# Designing a nanobody against a Bacillota nuclease-domain protein

The target is the Phage-Barnase-EndoU-ColicinE5/D-RelE like nuclease 4 domain-containing protein from Bacillota, or possibly one domain of it.

Target sequence: MVEQSFKERVRLKLMNCAVLYYELLVQKDYLIFSREFKYQKYYIVSAFEDNFLHLTGVHTNLQAKNFFEKCYQKTLEDGDFEINDKSQKGSVRRKMSVLENAIQIFSSEAIVVEENFNKNRISCSFASSDKVCTIGFTKTKLAKPQTILKGYQLHDEVKVDLILSRNKGETDFQTVVYNTLDMTLEECMELIKTK

Starting nanobody, numbered sequentially along the chain rather than by an antibody scheme: DVQLVESGGGLVQPGGSLRLSCAASGRNFSRRLMGWFRQAPGKAREFVVAIRFNVALIDAVSLEGRFTISRDNAKNTVYLQINSLRPEDTAVYYCASTRPGGGGWSSELERYDYWGQGTLVTVSS

The two are predicted to dock like this:
């Protein structure tokens, strides 16, 4: 069997990860809370289809949403994206090695957070890490995935006490995803209000 | 300490179908990446398909749609449905799994920490 090129491996990975990204991040919002947060009481992540491209490191002439749709529908073609030089290839290789982990960061048992994260000239409201990857989120009220990095990149992290989720379009966070406080949902919501 | 046991292999004619099962023991089955690999005589072990949560992760072998992976978390079991079998599908099929929290590519052997003993699929007329 002929061995696949690196670009072909990336193409297949992008399509697999688009489906995972849709299921875990596009369809849900997450609220992240820690008693140790110093800059905000909590953070809300609300990712959309067009936030996927920036995580991949590839270049495309497609609009970000159209790129995602081709990945999700498994119709992405070799000509739809480029990995043009040795430096970009290295960055893409690192991002692809952790893209699956990054997409499922809020399902990790080892998640930590650093507020006001800055790396590689990118400023993030916060970044999360599971020791395998690090993900930075935008400085918007409803934060979006902005960048991924291979490995643990935090310097001043705090532990996460609580992660809640809601389906996109809902107002209330009704699902407990991660909870070290051993509290009911109602108790958790009360704690968030009083902090 | 995960144990994986494949079953369902056998002799099948071209054009036939086969369903392989992989029974897993151990904790956290629902959170584990589960993969199917195959190894034909004299060839390297190659990735077929994996599943994470309920999302199939495909590659060149599975892209054409003859291979369908599914899981049943209540039974701690992963299935591989192989349709339209061809002689080149003749191989020992292996189930594999990871420790939680590992990074890397679902298609790379090095990502998988636990392996079953394999089940033989033979396609001949």
């Amino acid at each position: 069997m002929v061995e696949q090129s690196f670009k072909e491996r990336v193409r297949l990975k992008l399509m697999n990860c688009a489906v995972l990204y849709y299921e875990l991040l596009v369809q849900k919002d997450y609220l992240i809370f820690s008693r140790e947060f110093k800059y905000q009481k909590y953070y809300i992540v609300s990712a959309f289809e067009d936030n996927f491209l920036h995580l991949t490191g590839v270049h495309t002439n497609l609009q970000a949403k159209n790129f995602f749709e081709k990945c999700y529908q498994k119709t992405l073609e070799d000509g739809d994206f480029e990995i043009n030089d040795k430096s970009q290839k290295g960055s893409v290789r690192r991002k692809m090695s952790v893209l699956e982990n990054a997409i499922q960061i809020f399902s990790s048992e080892a998640i930590v957070v650093e507020e006001n994260f800055n790396k590689n000239r990118i400023s993030c409201s916060f970044a999360s890490s599971d020791k395998v990857c690090t993900i930075g989120f935008t400085k918007t009220k409803l934060a979006k995935p902005q960048t991924i990095l291979k490995g643990y990149q935090l310097h001043d992290e705090v532990k996460v006490d609580l992660i809640l989720s809601r389906n996109k379009g809902e107002t209330d966070f009704q699902t407990v995803v991660y909870n070290t406080l051993d509290m009911t949902l109602e108790e958790c919501m009360e704690l968030i209000k009083t902090k | 300490d995960v144990q994986l046991v494949e079953s369902g292999g056998g002799l099948v004619q071209p054009g036939g179908s086969l369903r392989l099962s992989c029974a897993a023991s151990g904790r956290n089955f629902s959170r584990r990446l589960m993969g199917w690999f195959r190894q034909a005589p004299g060839k390297a072990r190659e990735f077929v398909v994996a599943i994470r949560f309920n999302v199939a992760l495909i590659d060149a072998v599975s892209l054409e749609g003859r291979f369908t992976i599914s899981r049943d978390n209540a039974k701690n079991t992963v299935y591989l449905q192989i349709n339209s079998l061809r002689p080149e599908d003749t191989a020992v099929y292996y189930c594999a799994s990871t420790r939680p929290g590992g990074g890397g590519w679902s298609s790379e052997l090095e990502r998988y920490d636990y392996w079953g003993q394999g089940t033989l699929v033979t396609v001949s007329s």

All structures and binding effects here are computed predictions, and none was measured experimentally.

## Position 58 and the base of CDR3

How is binding affected by I58V, in the binder's CDR2 loop? Positively, the prediction says. Ile58 makes a backbone hydrogen bond to the target's Asn16 and rests against its Lys74, and valine does the same with one carbon fewer. The smaller branched side chain may fit more comfortably, though the contacts themselves do not explain the gain. This mutant becomes the running best.

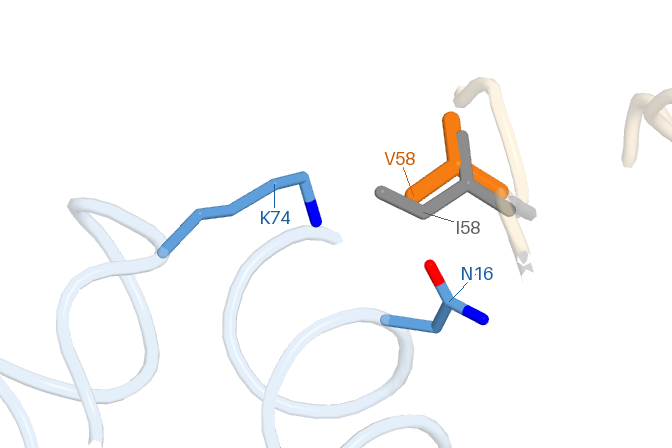
I58V beside the target's Asn16 and Lys74, with the old side chain in gray, the new one in orange and target residues in blue. These views use one predicted model apiece and draw its polar contacts as dashes; some don't hold up in repeat predictions, and the text doesn't count them.

Weaker or stronger: the binder with R99P, in CDR3? Stronger, as modelled. Neither arginine nor proline makes lasting contact with the target here, but a backbone hydrogen bond appears between the binder's Gly101 and the target's Asn101. Proline restricts the backbone, so it may help by holding the loop in a suitable shape. The change joins I58V in the running best.

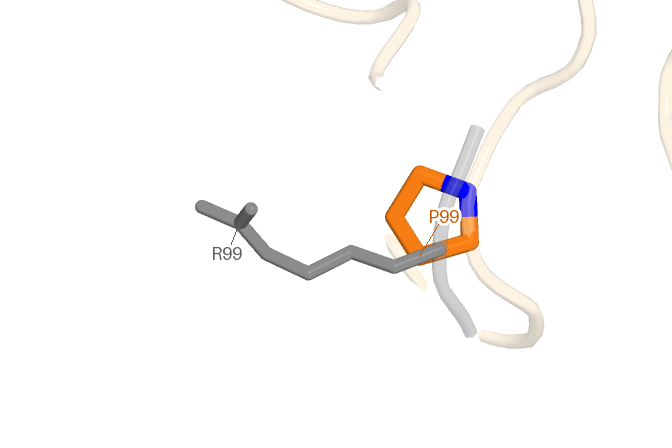
R99P, with no target residue near enough to be drawn.

## CDR2 and the glycine-rich CDR3

Does F53R make a better binder, a worse one or an equivalent one? A far worse one is predicted. Phe53, in CDR2, lies against the target's Leu24 and Gln104, whereas the arginine mutant cannot be placed on the target with confidence. A flat, nonpolar ring probably suits the leucine much better than a flexible, charged side chain does.

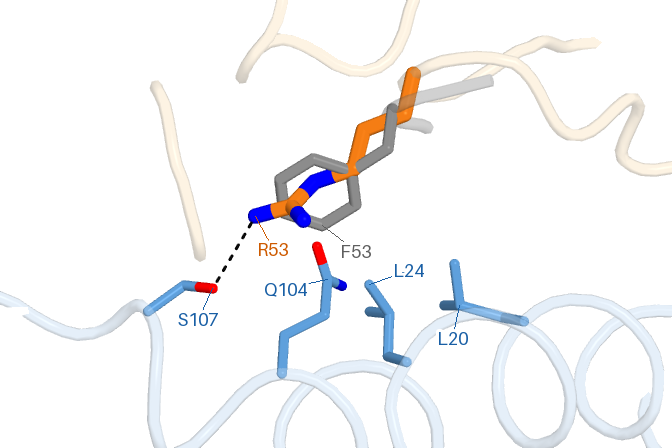
F53R with the target's Leu20, Leu24, Gln104 and Ser107.

What does D59W do to binding? It is predicted to weaken it greatly. Asp59, also in CDR2, forms a hydrogen bond with Gln4 in a loop of the target, and with tryptophan there is no reliable model of the complex. The large ring cannot accept a hydrogen bond as a carboxylate can, and it may also crowd the site.

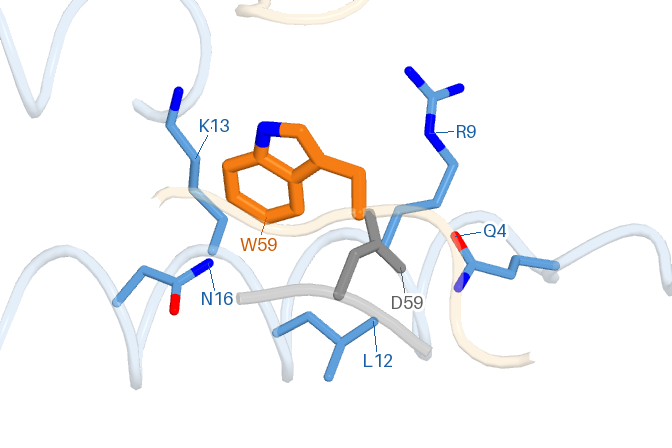
D59W with the target's Gln4, Arg9, Leu12, Lys13 and Asn16.

Is the binder weaker or stronger with G103P? Much weaker, by prediction. Gly103 in CDR3 only grazes the target's Ser97, Asn101 and Val132, yet proline leaves the binding position uncertain. Glycine can adopt backbone angles that proline cannot, and this part of the loop may need them. A residue with little contact can still matter for shape.

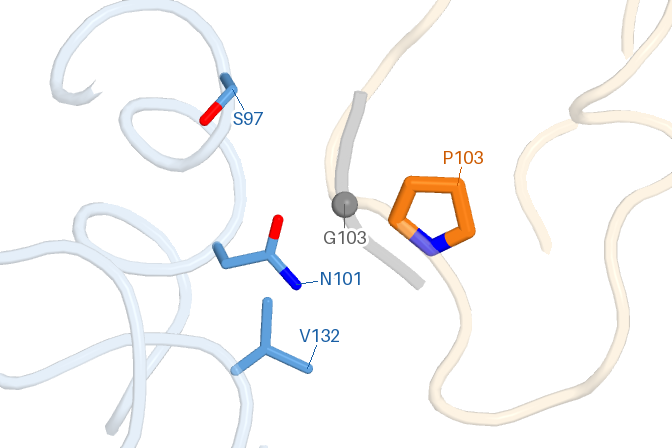
G103P laid onto the earlier design's pose, near the target's Ser97, Asn101 and Val132.

How does V58N compare: better, worse or equivalent? Far worse, in the computed result. Val58 provides the backbone hydrogen bond to the target's Asn16 and the contact with its Lys74, while the asparagine mutant has no dependable bound arrangement. Isoleucine and valine both hold these contacts, which suggests that the position needs a nonpolar side chain branched close to the backbone.

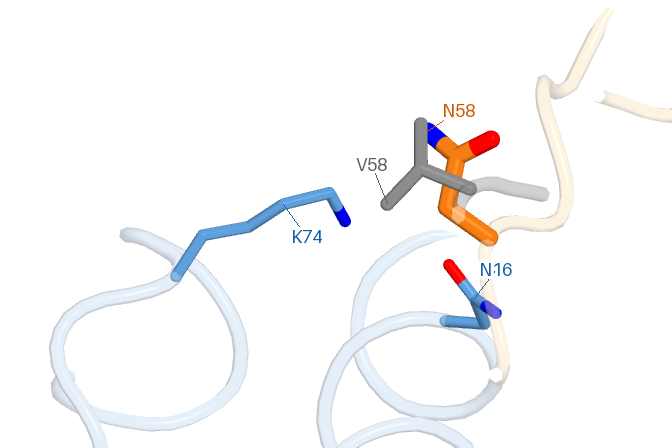
V58N laid onto the earlier design's pose, beside the target's Asn16 and Lys74.

How is binding affected by E110D? It isn't, really, according to the prediction. This CDR3 residue keeps its negative charge and has no persistent target contact at either length. Elsewhere, the binder's Arg52 loses its hydrogen bond to the target's Gln104, apparently at little cost. The running best keeps Glu110.

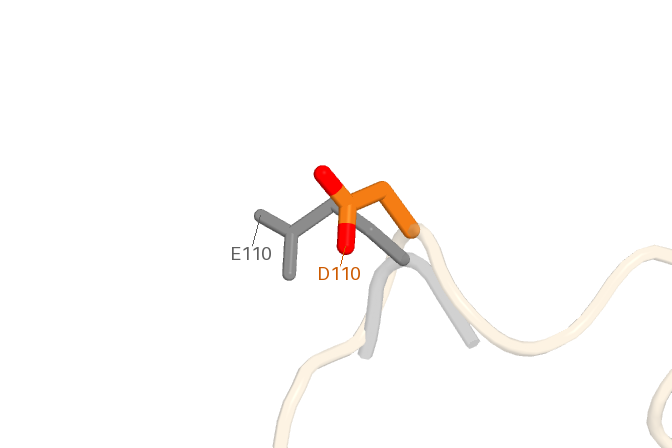
E110D, with no target residue within drawing range.

Weaker or stronger with G101V? Neither, as far as the modelling shows. The binder's Gly101 bonds through its backbone to the target's Asn101, and valine trades that bond for a nonpolar contact with the target's Val132. The two may be worth about the same, or neither may count for much. The change is not carried forward.

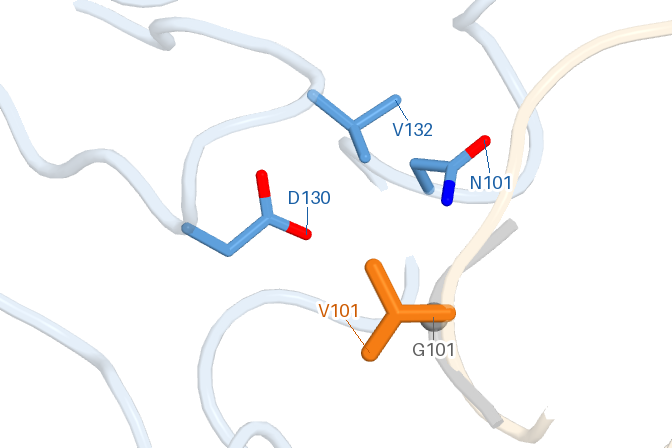
G101V with the target's Asn101, Asp130 and Val132.

## CDR2 and the CDR3 tryptophan

Is the F53Q mutant a better, worse or equivalent binder? It is computed to be far worse. With glutamine in place of the ring that covers the target's Leu24 and Gln104, the complex can no longer be modelled with confidence. Glutamine is uncharged, so charge alone is unlikely to explain the arginine result. The likelier common cause is the loss of a broad hydrophobic surface.

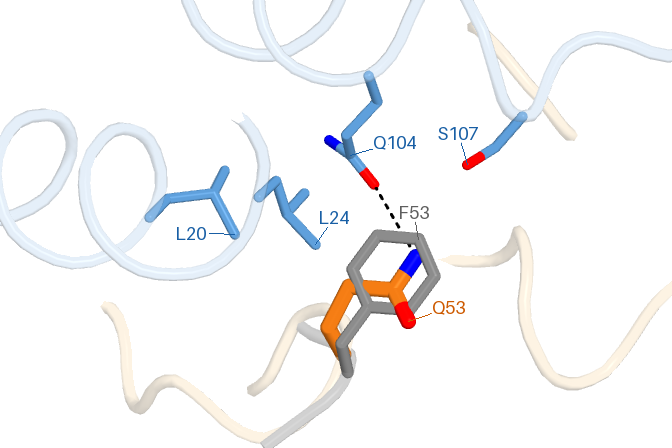
F53Q with the target's Leu20, Leu24, Gln104 and Ser107.

What happens to binding with L57R? It is expected to fall sharply. Leu57 in CDR2 sits against the target's Asn16, and the arginine mutant finds no convincing position on the target. A polar neighbour evidently need not call for a polar partner. Arginine may be too long here, and its charge may be unwelcome on a helix that also carries the target's Lys13.

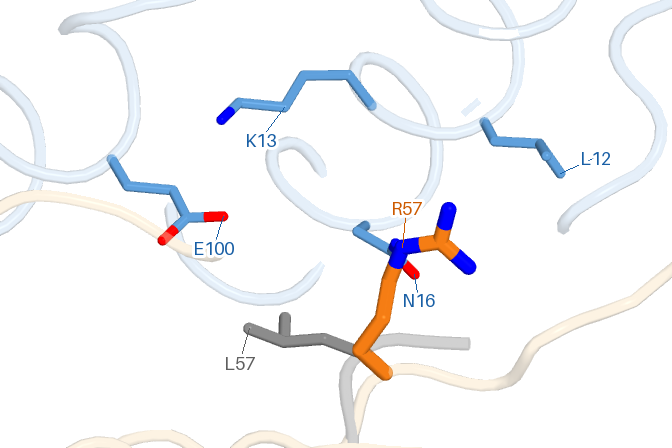
L57R laid onto the earlier design's pose, with the target's Leu12, Lys13, Asn16 and Glu100.

Does W105F leave the binder weaker or stronger? Far weaker, the prediction says. Trp105 in CDR3 nestles against the target's Arg9, Lys13 and Met96, and phenylalanine touches the same residues, so the identity of the neighbours does not explain the drop. The binder's Gly101 also loses its hydrogen bond to the target's Asn101, but G101V gave that up without evident harm. Tryptophan's larger ring probably fills the space between these long side chains more completely.

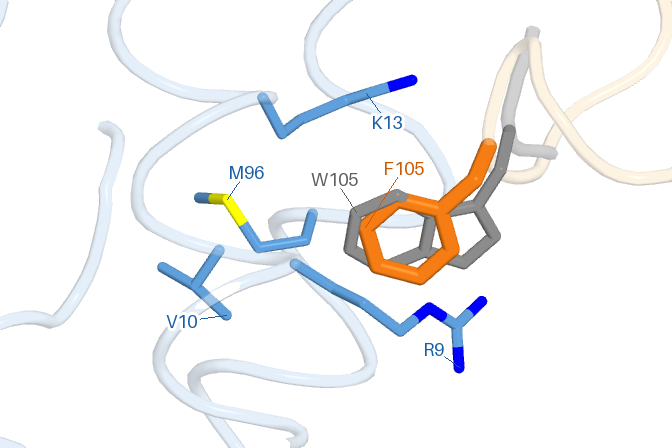
W105F with the target's Arg9, Val10, Lys13 and Met96.

Better, worse or equivalent: the binder with D59E? Far worse, as predicted. Glutamate keeps the charge of Asp59 and adds only one carbon, yet the hydrogen bond to the target's Gln4 gives way to a complex whose arrangement is unclear. Taken with D59W, this suggests that the site needs aspartate's short reach and that negative charge alone is not enough.

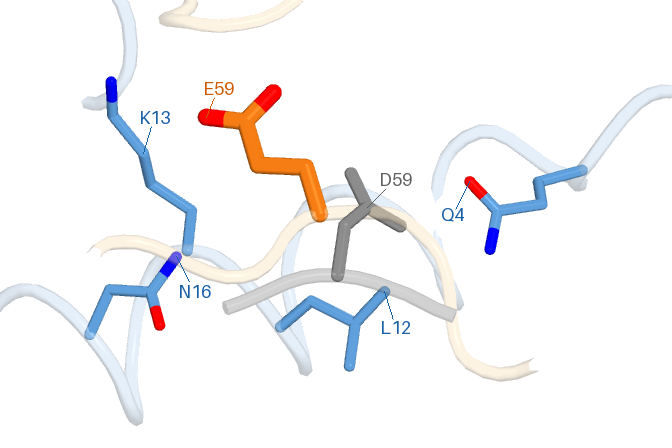
D59E with the target's Gln4, Leu12, Lys13 and Asn16.

How does binding respond to V55Y? Very negatively, in the model. Val55 in CDR2 fits against Val19, Leu20 and Glu23 on a target helix, and tyrosine yields no trustworthy placement of the binder. This largely nonpolar patch seems matched to a compact hydrophobic side chain, with too little room for an aromatic ring.

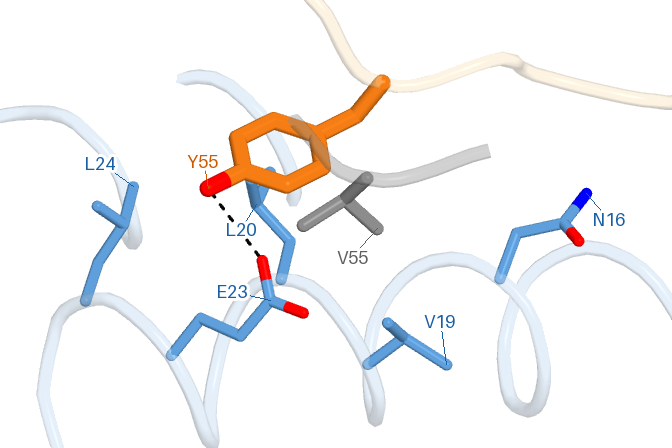
V55Y with the target's Asn16, Val19, Leu20, Glu23 and Leu24.

Weaker or stronger: the binder with R52K? Much weaker is the prediction. Arg52 in CDR2 forms a salt bridge with the target's Glu100, lies against its Leu20 and Gln104, and makes a hydrogen bond to that glutamine. Lysine keeps the salt bridge and still touches Gln104, but loses the hydrogen bond and the Leu20 contact. Since E110D shed the same bond at little cost, arginine's longer reach and broad, flat tip are the likelier source of its advantage.

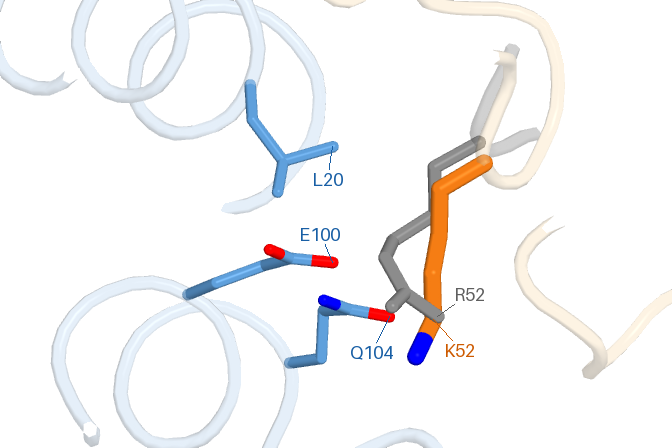
R52K with the target's Leu20, Glu100 and Gln104.

## Loops facing the target's helices

Does G102N give a better, worse or equivalent binder? An equivalent one, by prediction. Gly102 in CDR3 makes a backbone hydrogen bond to the target's Asn101, whereas asparagine merely brushes that residue. The binder's Arg52 again loses its hydrogen bond to the target's Gln104. Neither bond appears essential, and the running best keeps its glycine.

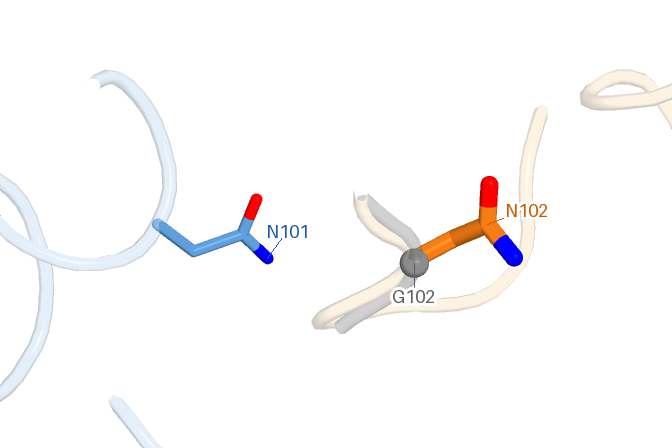
G102N beside the target's Asn101.

How is binding affected by G102Y? Positively, the modelling says. Tyrosine also gives up the backbone bond to the target's Asn101 and makes only glancing contact with its Gln104. The binder's Arg52 loses both its hydrogen bond and its packing with that glutamine, and the binder's Gly104 loses a backbone-to-backbone bond with the target's Ser97. These contacts do not account for the gain, which might instead reflect a shift in how the loop sits. The change is carried into the running best.

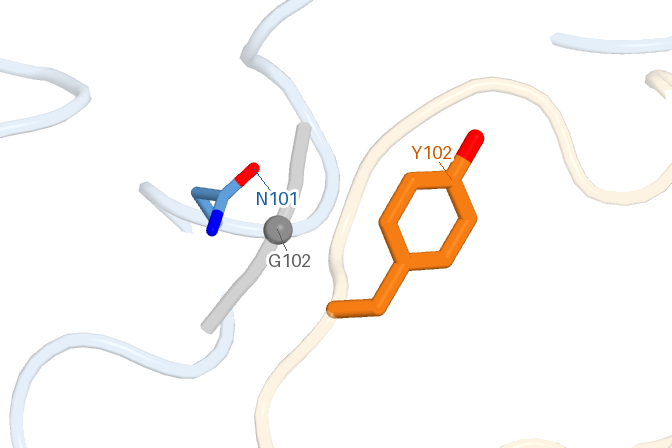
G102Y beside the target's Asn101.

Is binding weaker or stronger with V55S? It is predicted to be far weaker. Serine replaces the valine that meets the target's Val19, Leu20 and Glu23, and the binder's position becomes uncertain. Where tyrosine was probably too bulky, serine is probably too small and polar to cover the patch. Both results point to a side chain of about valine's size and hydrophobicity, and Val55 stays.

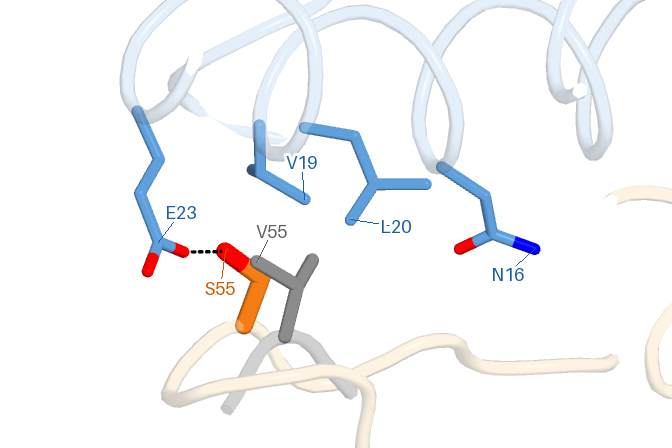
V55S with the target's Asn16, Val19, Leu20 and Glu23.

## The interface as a whole

The best design overall is I58V/R99P/G102Y. It is predicted to bind far better than the starting nanobody, and its interface is modelled with confidence.

Its sequence: DVQLVESGGGLVQPGGSLRLSCAASGRNFSRRLMGWFRQAPGKAREFVVAIRFNVALVDAVSLEGRFTISRDNAKNTVYLQINSLRPEDTAVYYCASTPPGYGGWSSELERYDYWGQGTLVTVSS

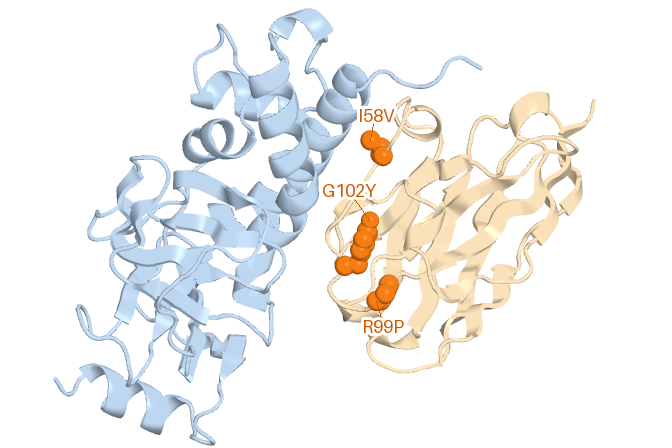
The final complex, with the target in pale blue, the binder in pale orange and the side chains that differ from the start as orange spheres.

The predictions favor an interface carried by CDR2 and Trp105, mostly against the target's helices. In CDR2 they favor arginine at 52 for the target's Glu100 and Leu20, a hydrophobic ring at 53 for its Leu24 and Gln104, and a compact nonpolar residue at 55 for its Val19, Leu20 and Glu23. The binder's Leu57 and Val58 meet the target's Asn16, with Val58 also touching Lys74, and the short Asp59 reaches the target's Gln4. Framework Leu63, which was not varied, lies against the target's Leu12.

In CDR3, the predictions favor a full tryptophan ring at 105 against the target's Arg9, Lys13 and Met96, next to the binder's Gly104, whose backbone bonds to Lys13. They also favor proline at 99, tyrosine at 102 and glycine over proline at 103, perhaps all for reasons of loop shape. Positions 101 and 110 tolerate the changes tried.

On this computed evidence, avoid polar or charged replacements at binder positions 53, 55, 57 and 58, and extra bulk at 55 or 59. Be wary even of swaps that look conservative, such as R52K, D59E and W105F, because this target appears to select for side-chain size and shape as well as chemical class.